A tryptophan near the C-terminus was the landmark of this site on a bacterial Swt1-like HEPN domain-containing protein. It sat on a largely helical surface, with small and hydrophobic side chains flanked by acidic ones. The structures and binding effects described here were all computational predictions, and none was measured.

Target sequence: MAALYVAFFCLENAVRDLISERLLERKGINWWDECVSPKIKRDVESLKVKEEKNKYHAQRSPALIGYTMFGNLAQIIINNWQEFSDLFPDQAWITSRFNDLEMSRNIIMHTGILPDIEIERIESIVRDWIRQVG

Starting 64-residue minibinder: MSASSRRRFRLFALVIGYLANSRAGKRALRKIRRDPELYRRFMAVLTPEEREVIEEVLEEVARQ

Predicted complex (target, then binder):
């Protein structure tokens, strides 16, 4: 089960990098302040404080997007849809898949166990992502 | 190994393999390699088979 945690960690960071790279390129160096809602900014700051308490040593200070979860990432994509509409078929495609990814990640974080049916569901979502984003 | 273990390994390998072949994925993988404490923690919790998969990918990505 620890392997799935590692896989989700990497996948989350890849999605964060996709979003940040595109918004940086299209909106410029101030993209975080210009493209991210005040609510998400507050959620990120709150999570940053909580996650720093949960680590036994200091982590590198990642960019603020490093404290986003799949739900936040979905909202950033949707709120800036013009910049992402070429990659995804519609907004609901993003919402449904990212909600499922976030739920599974939270299960892994709390229990360390993801039931087989949920593994199959997540595999399907990952294959959808690969087909769509490449 | 159990069917459940094979499913978990399959999903793990699918995700890692995808990331190795995407620009954003390569950057995400490099972040693990650049953080020695994170790298050690992740490797400590993986099976030998899982380590073999991710270490091969991390070395390949580092050469690029």

That tryptophan, target Trp129, formed a hydrogen bond with binder Tyr18. Binder helix 1 lay across the target's terminal helices, helix 2 faced the stretch from target Cys10 to Glu21, and helices 3 and 4 approached the target's N-terminus. Each step mutated the parent sequence, meaning the best design up to that point.

## Step 1: Positions 37, 42 and 45

The p.Glu37Ala/p.Phe42Leu/p.Val45Met variant was predicted to gain affinity, and became the parent sequence. Leu42 kept the phenylalanine's contacts with target Val6 and Phe9 but released Tyr5. Met45 reached beyond target Ala2 to Tyr5 and Val6, while position 37 made no stable contact either way. Methionine's flexible length may have covered this hydrophobic patch better, although the mutations were not separated.

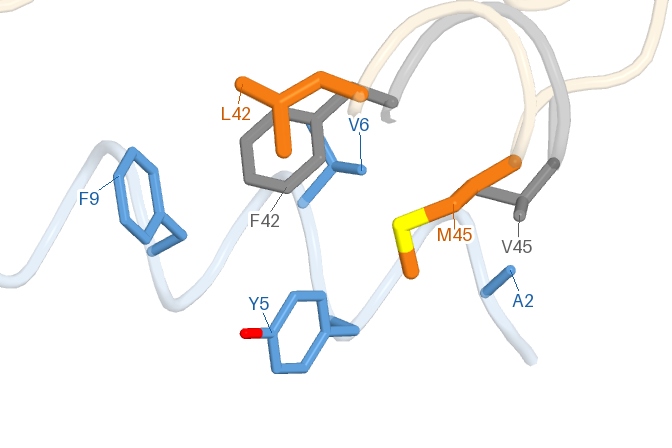
Binder p.Phe42Leu/p.Val45Met beside target Ala2, Tyr5, Val6 and Phe9, with old side chains gray, new ones orange and target residues blue. In every panel, a dashed line is a polar contact in that particular model; the text goes by what most predictions agree on, which may be fewer bonds.

## Step 2: Position 50

Consider p.Glu50Asn, which lowered predicted affinity relative to the parent sequence. Glu50 in binder helix 4 had rested against target Ala3, whereas asparagine only grazed it. The shorter reach may have mattered, though the mutation also removed a charge.

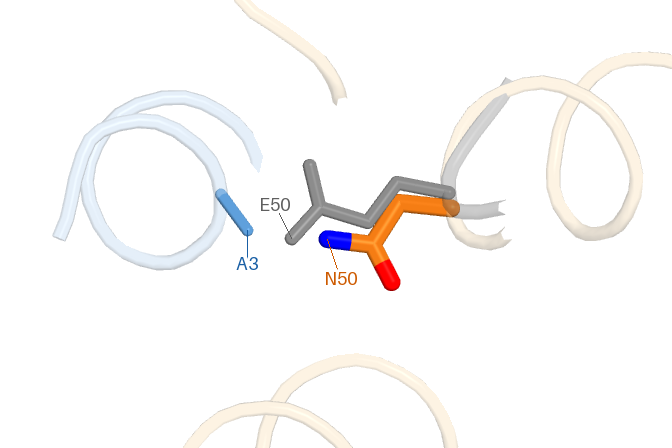
Binder p.Glu50Asn beside target Ala3.

## Step 3: Positions 42 and 45

When we introduced p.Leu42Phe/p.Met45Ala, the model gave looser binding. The restored phenylalanine regained target Tyr5, but Ala45 lost Tyr5 and Val6 and scarcely reached Ala2. Binder Asp35 also lost a salt bridge to target Arg60. Together with step 1, this suggested that a ring at 42 could not substitute for length at 45.

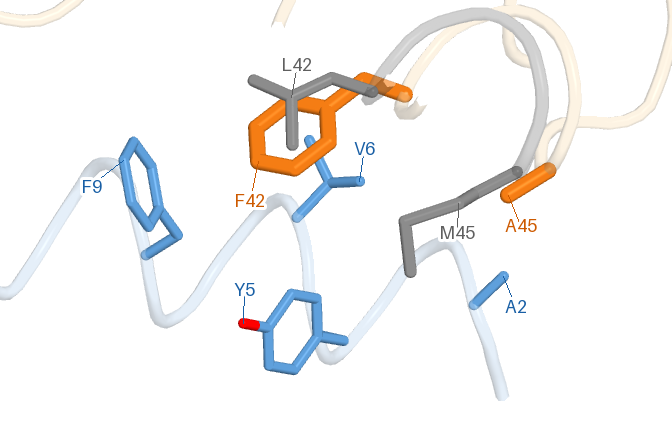
Binder p.Leu42Phe/p.Met45Ala beside target Ala2, Tyr5, Val6 and Phe9.

## Step 4: Positions 14 and 24

With p.Leu14Ala/p.Ala24Phe, predicted binding worsened. Leu14 in binder helix 1 had covered target Val126, Arg127 and Ile130, and alanine held none of them. Phe24 in helix 2 added target Glu21 to the existing contacts with Ala14, Asp17 and Leu18. Binder Tyr18 meanwhile lost its hydrogen bond to target Trp129. Lost hydrophobic cover was a plausible cause, but the new ring could also have contributed.

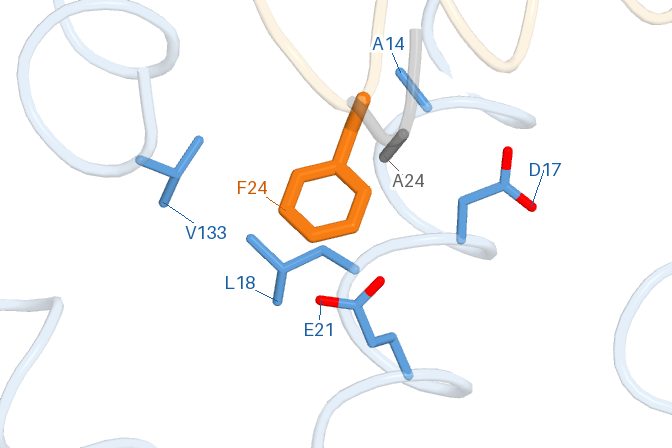
Binder p.Ala24Phe beside target Ala14, Asp17, Leu18, Glu21 and Val133.

## Step 5: Positions 18, 31 and 46

The p.Tyr18Ala/p.Lys31Leu/p.Leu46Tyr form performed far worse than the parent sequence in the prediction, with no reliable binding mode. The mutations removed the tyrosine that met target Trp129 and Ile130, and the lysine that paired with target Asp17. They also put a bulky ring where loop residue Leu46 had touched target Ala3 and Val6. Any of these could have been responsible.

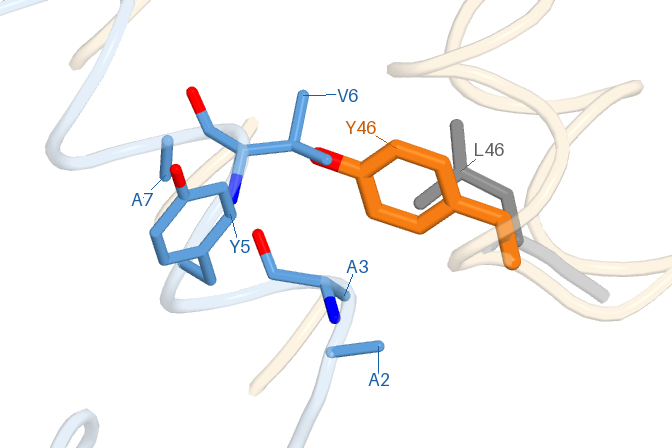
Binder p.Leu46Tyr, laid onto the earlier design's pose, beside target Ala2, Ala3, Tyr5, Val6 and Ala7.

## Step 6: Position 15

The p.Val15Trp mutant was expected to bind far less avidly than the parent sequence, and could not be placed with confidence. Binder Val15 had nestled against target Ala7 and Val126, where the target's terminal helices met. Tryptophan was probably too large for that space, since extra hydrophobic surface helps only where it fits.

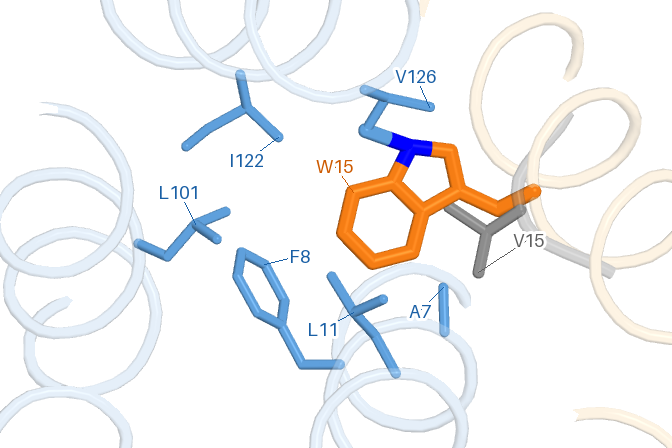
Binder p.Val15Trp beside target Ala7, Phe8, Leu11, Leu101, Ile122 and Val126.

## Step 7: Positions 12 and 35

The p.Phe12Leu/p.Asp35Glu variant was predicted to lose much affinity. Leu12 retained the ring's contacts with target Ala3 and Val6 and added Ala7. In the loop, Glu35 failed to keep the aspartate's salt bridge to target Arg60, and elsewhere binder Arg10 came close to the like-charged target Arg127. Both mutations looked conservative, yet altered shape or charge placement apparently cost a great deal.

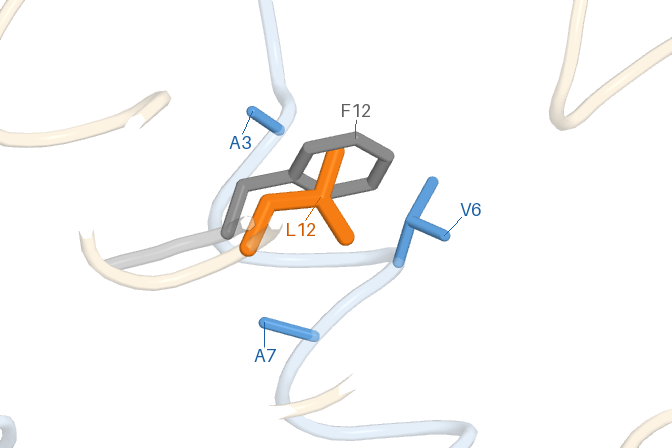
Binder p.Phe12Leu beside target Ala3, Val6 and Ala7.

## Step 8: Positions 28 and 42

Next came p.Ala28Met/p.Leu42Glu, which sharply lowered computed affinity and left no credible docked structure. Ala28 had sat close against target Asn13 and Ala14, where methionine may have been too long. Glu42 put a charge where leucine had covered target Val6 and Phe9, and burying an unpaired carboxylate is generally costly. The two effects could not be disentangled.

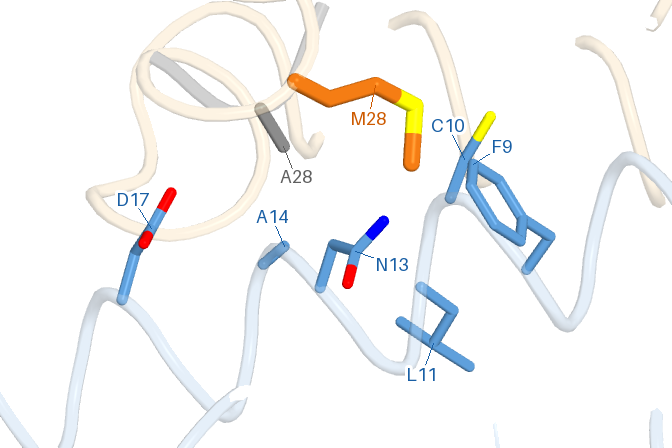
Binder p.Ala28Met, laid onto the earlier design's pose, beside target Phe9, Cys10, Leu11, Asn13, Ala14 and Asp17.

## Step 9: Position 8

On introducing p.Arg8Tyr, we saw looser predicted binding. Tyrosine kept the arginine's contacts with target Met1, Leu4 and Ile119, and added a hydrogen bond to the backbone of target Leu114. Elsewhere, binder Arg7 drew back from target Glu120, and binder Leu19 from target Leu11. The local contacts did not explain the decline.

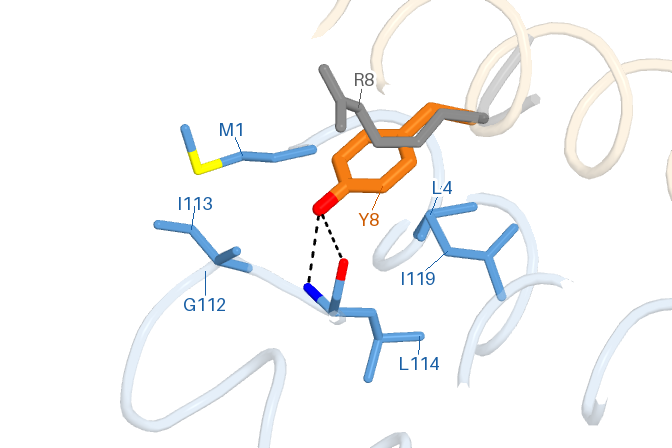
Binder p.Arg8Tyr beside target Met1, Leu4, Ile119 and the Gly112 to Leu114 segment.

## Step 10: Position 46

Modelled binding with p.Leu46Ser worsened. Leucine had lain over target Ala3 and Val6, while the small, polar serine merely brushed Val6. Binder Arg27 gained a salt bridge to target Asp17, but this apparently did not make up for uncovering the nonpolar patch.

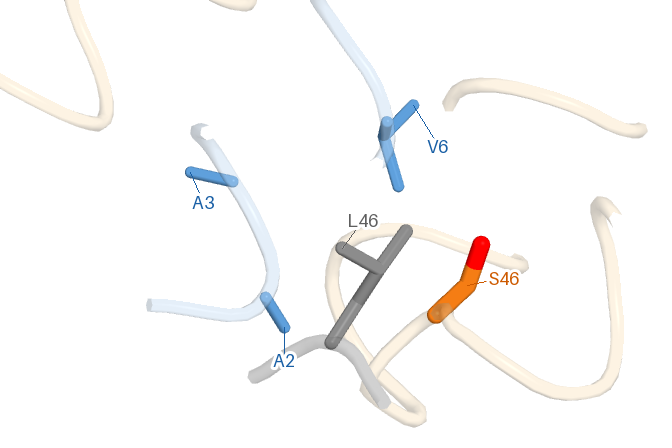
Binder p.Leu46Ser beside target Ala2, Ala3 and Val6.

## Step 11: Positions 14 and 50

Against the target, the p.Leu14Val/p.Glu50Asp form was computed to perform far worse than the parent sequence. Val14 kept target Arg127 but lost Val126 and Ile130, while Asp50 still touched target Ala3. Both side chains had been shortened, and the contacts pointed more toward position 14, echoing step 4 without isolating the cause.

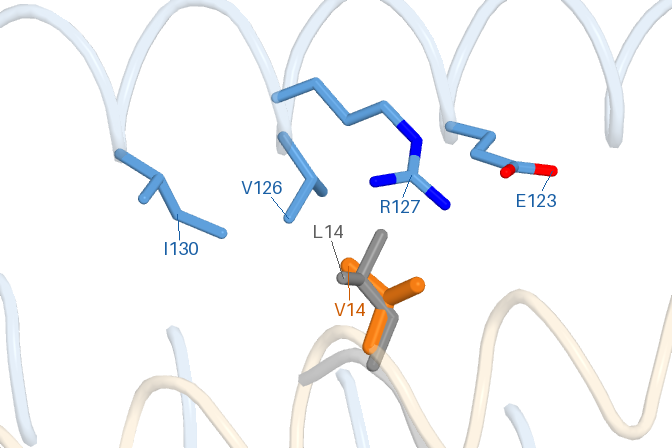
Binder p.Leu14Val beside target Glu123, Val126, Arg127 and Ile130.

## Step 12: Positions 8 and 11

The p.Arg8Glu/p.Leu11Phe mutant was expected to bind more avidly, and became the parent sequence. Glu8 touched target Met1, Leu4 and Ile119, just as arginine had. Phe11 kept the leucine's contacts with target Leu4, Ile122, Glu123 and Val126 and extended to Ala7 and Phe8. The ring plausibly filled the groove between the helices more completely, though the charge reversal may also have helped.

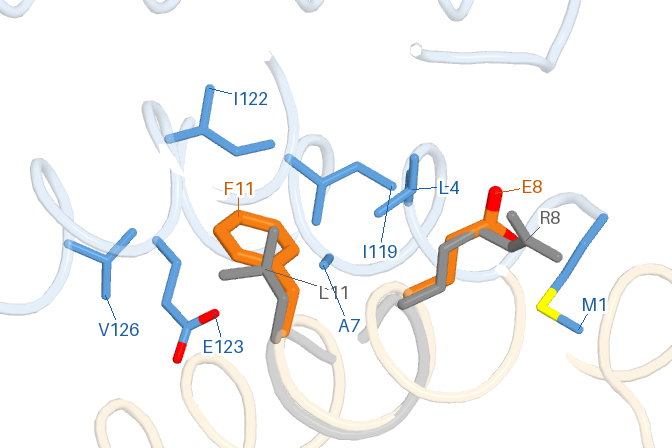
Binder p.Arg8Glu/p.Leu11Phe beside target Met1, Leu4, Ala7, Ile119, Ile122, Glu123 and Val126.

## Step 13: Positions 27, 31 and 38

The p.Arg27Leu/p.Lys31Asp/p.Leu38Val variant was predicted to suffer a large loss of affinity, and its placement was uncertain. Arg27 and Lys31 in binder helix 2 had formed salt bridges with target Glu21 and Asp17, respectively. Both positive charges were now gone, and Asp31 could have repelled target Asp17. Shortening Leu38, which had leaned on target Phe9, may have added to the damage.

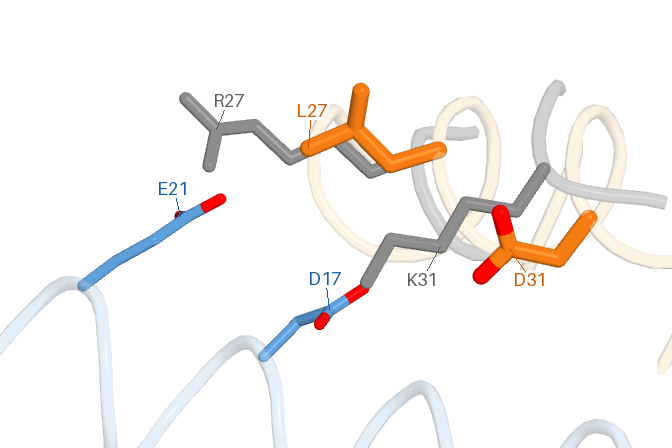
Binder p.Arg27Leu/p.Lys31Asp beside target Asp17 and Glu21.

## Step 14: Position 14

Consider p.Leu14Met, which neither raised nor lowered predicted affinity appreciably, so the parent sequence stayed. Methionine kept target Val126 and Arg127 and exchanged Ile130 for Glu123. Unlike alanine and valine, it still reached target Val126, suggesting that this position needed hydrophobic length more than one exact shape.

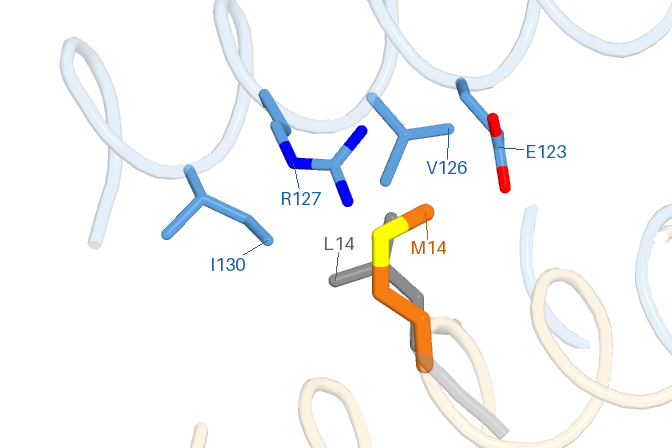
Binder p.Leu14Met beside target Glu123, Val126, Arg127 and Ile130.

## Step 15: Positions 19 and 46

When we introduced p.Leu19Trp/p.Leu46Met, modelled binding became much looser. Leu19 had touched target Cys10, and tryptophan also reached Leu11, Ala14, Val126 and Ile130. Met46 traded target Val6 for Ala2. The binder shifted as a whole, breaking the hydrogen bond from its Ser4 to target Asp116 and the salt bridge from its Arg7 to target Glu120. The large ring may have won its contacts by displacing helix 1.

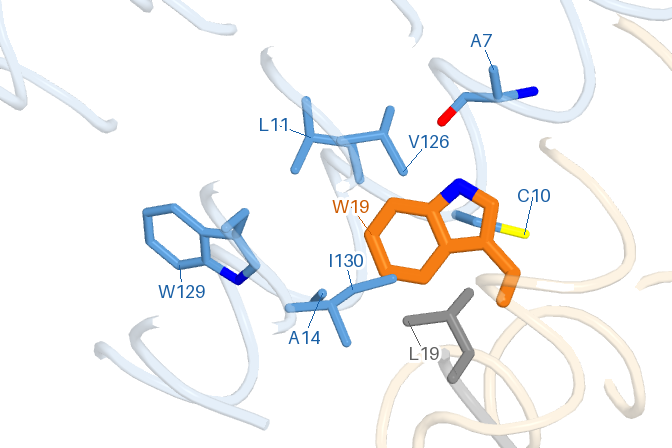
Binder p.Leu19Trp beside target Ala7, Cys10, Leu11, Ala14, Val126, Trp129 and Ile130.

## Step 16: Position 28

Predicted binding with p.Ala28Val improved, and this variant became the parent sequence. Valine met target Asn13 and Ala14, as alanine had. Elsewhere, binder Val15 gained contact with target Leu11, while binder Tyr18 let go of target Gly134. A modest increase in volume probably gave a snugger fit, where the longer methionine of step 8 may have overshot.

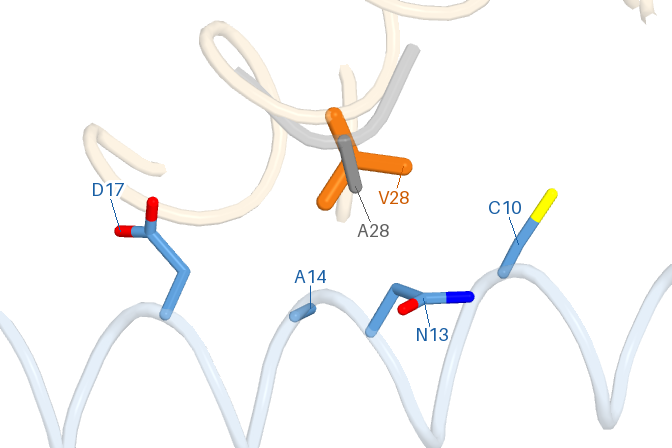
Binder p.Ala28Val beside target Cys10, Asn13, Ala14 and Asp17.

## Step 17: Position 8

The p.Glu8Val form performed on a par with the parent sequence in the prediction, and was not kept. Valine touched target Met1 and Leu4, as glutamate had. A negative charge therefore seemed unnecessary here, which fitted the idea that Phe11 drove the gain in step 12 but did not prove it.

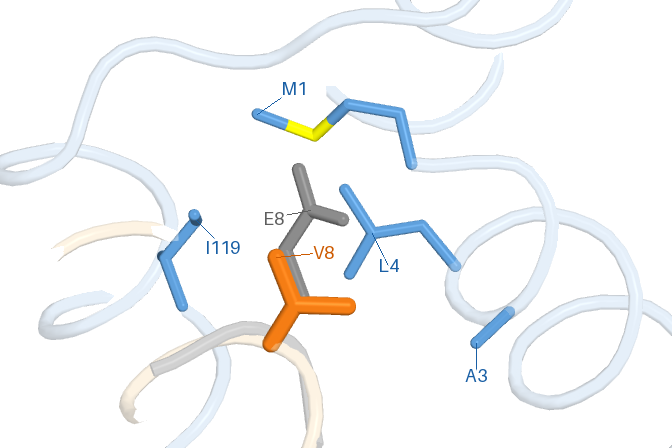
Binder p.Glu8Val beside target Met1, Ala3, Leu4 and Ile119.

## The final design and the target's preferences

The best design came from step 16 and carried p.Arg8Glu/p.Leu11Phe/p.Ala28Val/p.Glu37Ala/p.Phe42Leu/p.Val45Met. It was predicted to bind far better than the starting design, through a confidently modelled interface.

Final sequence: MSASSRREFRFFALVIGYLANSRAGKRVLRKIRRDPALYRRLMAMLTPEEREVIEEVLEEVARQ

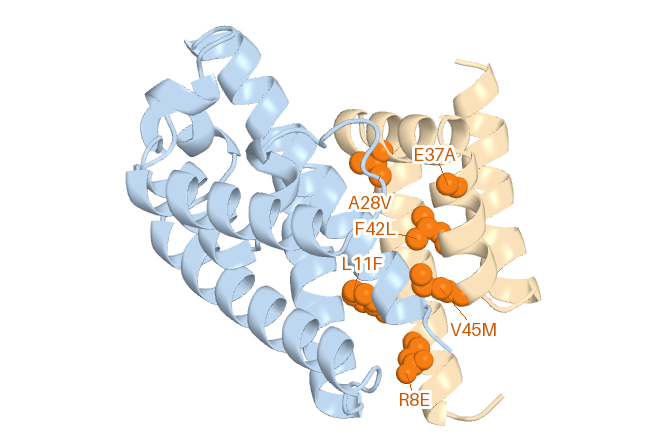
The whole final complex, with the target pale blue, the binder pale orange and side chains that differ from the start as orange spheres.

The predictions favored a closely fitted hydrophobic face on binder helix 1. This meant phenylalanine at 11 in the groove beside target Phe8 and Ile122, compact valine at 15, and leucine or methionine at 14 against target Val126. Binder Phe12, Leu19 and Tyr18, the partner of target Trp129, completed that face, though each was replaced only alongside other mutations. Position 8 accepted glutamate or valine, while tyrosine fared worse than arginine.

On helix 2, the predictions favored valine at 28 and, less certainly, positive charges facing target Asp17 and Glu21. Near the target's N-terminus, they favored binder Leu42, Met45 and Leu46 over the patch around target Val6, with binder Glu50 against target Ala3.

The clearest things to avoid were tryptophan at binder position 15, serine at 46 and asparagine at 50. Combined mutations also argued against short side chains at 14 or 45, tryptophan at 19, and acidic residues at 31 or 42. Across the site, predicted binding appeared to reward side chains that matched the available space more than those that simply touched more of the target.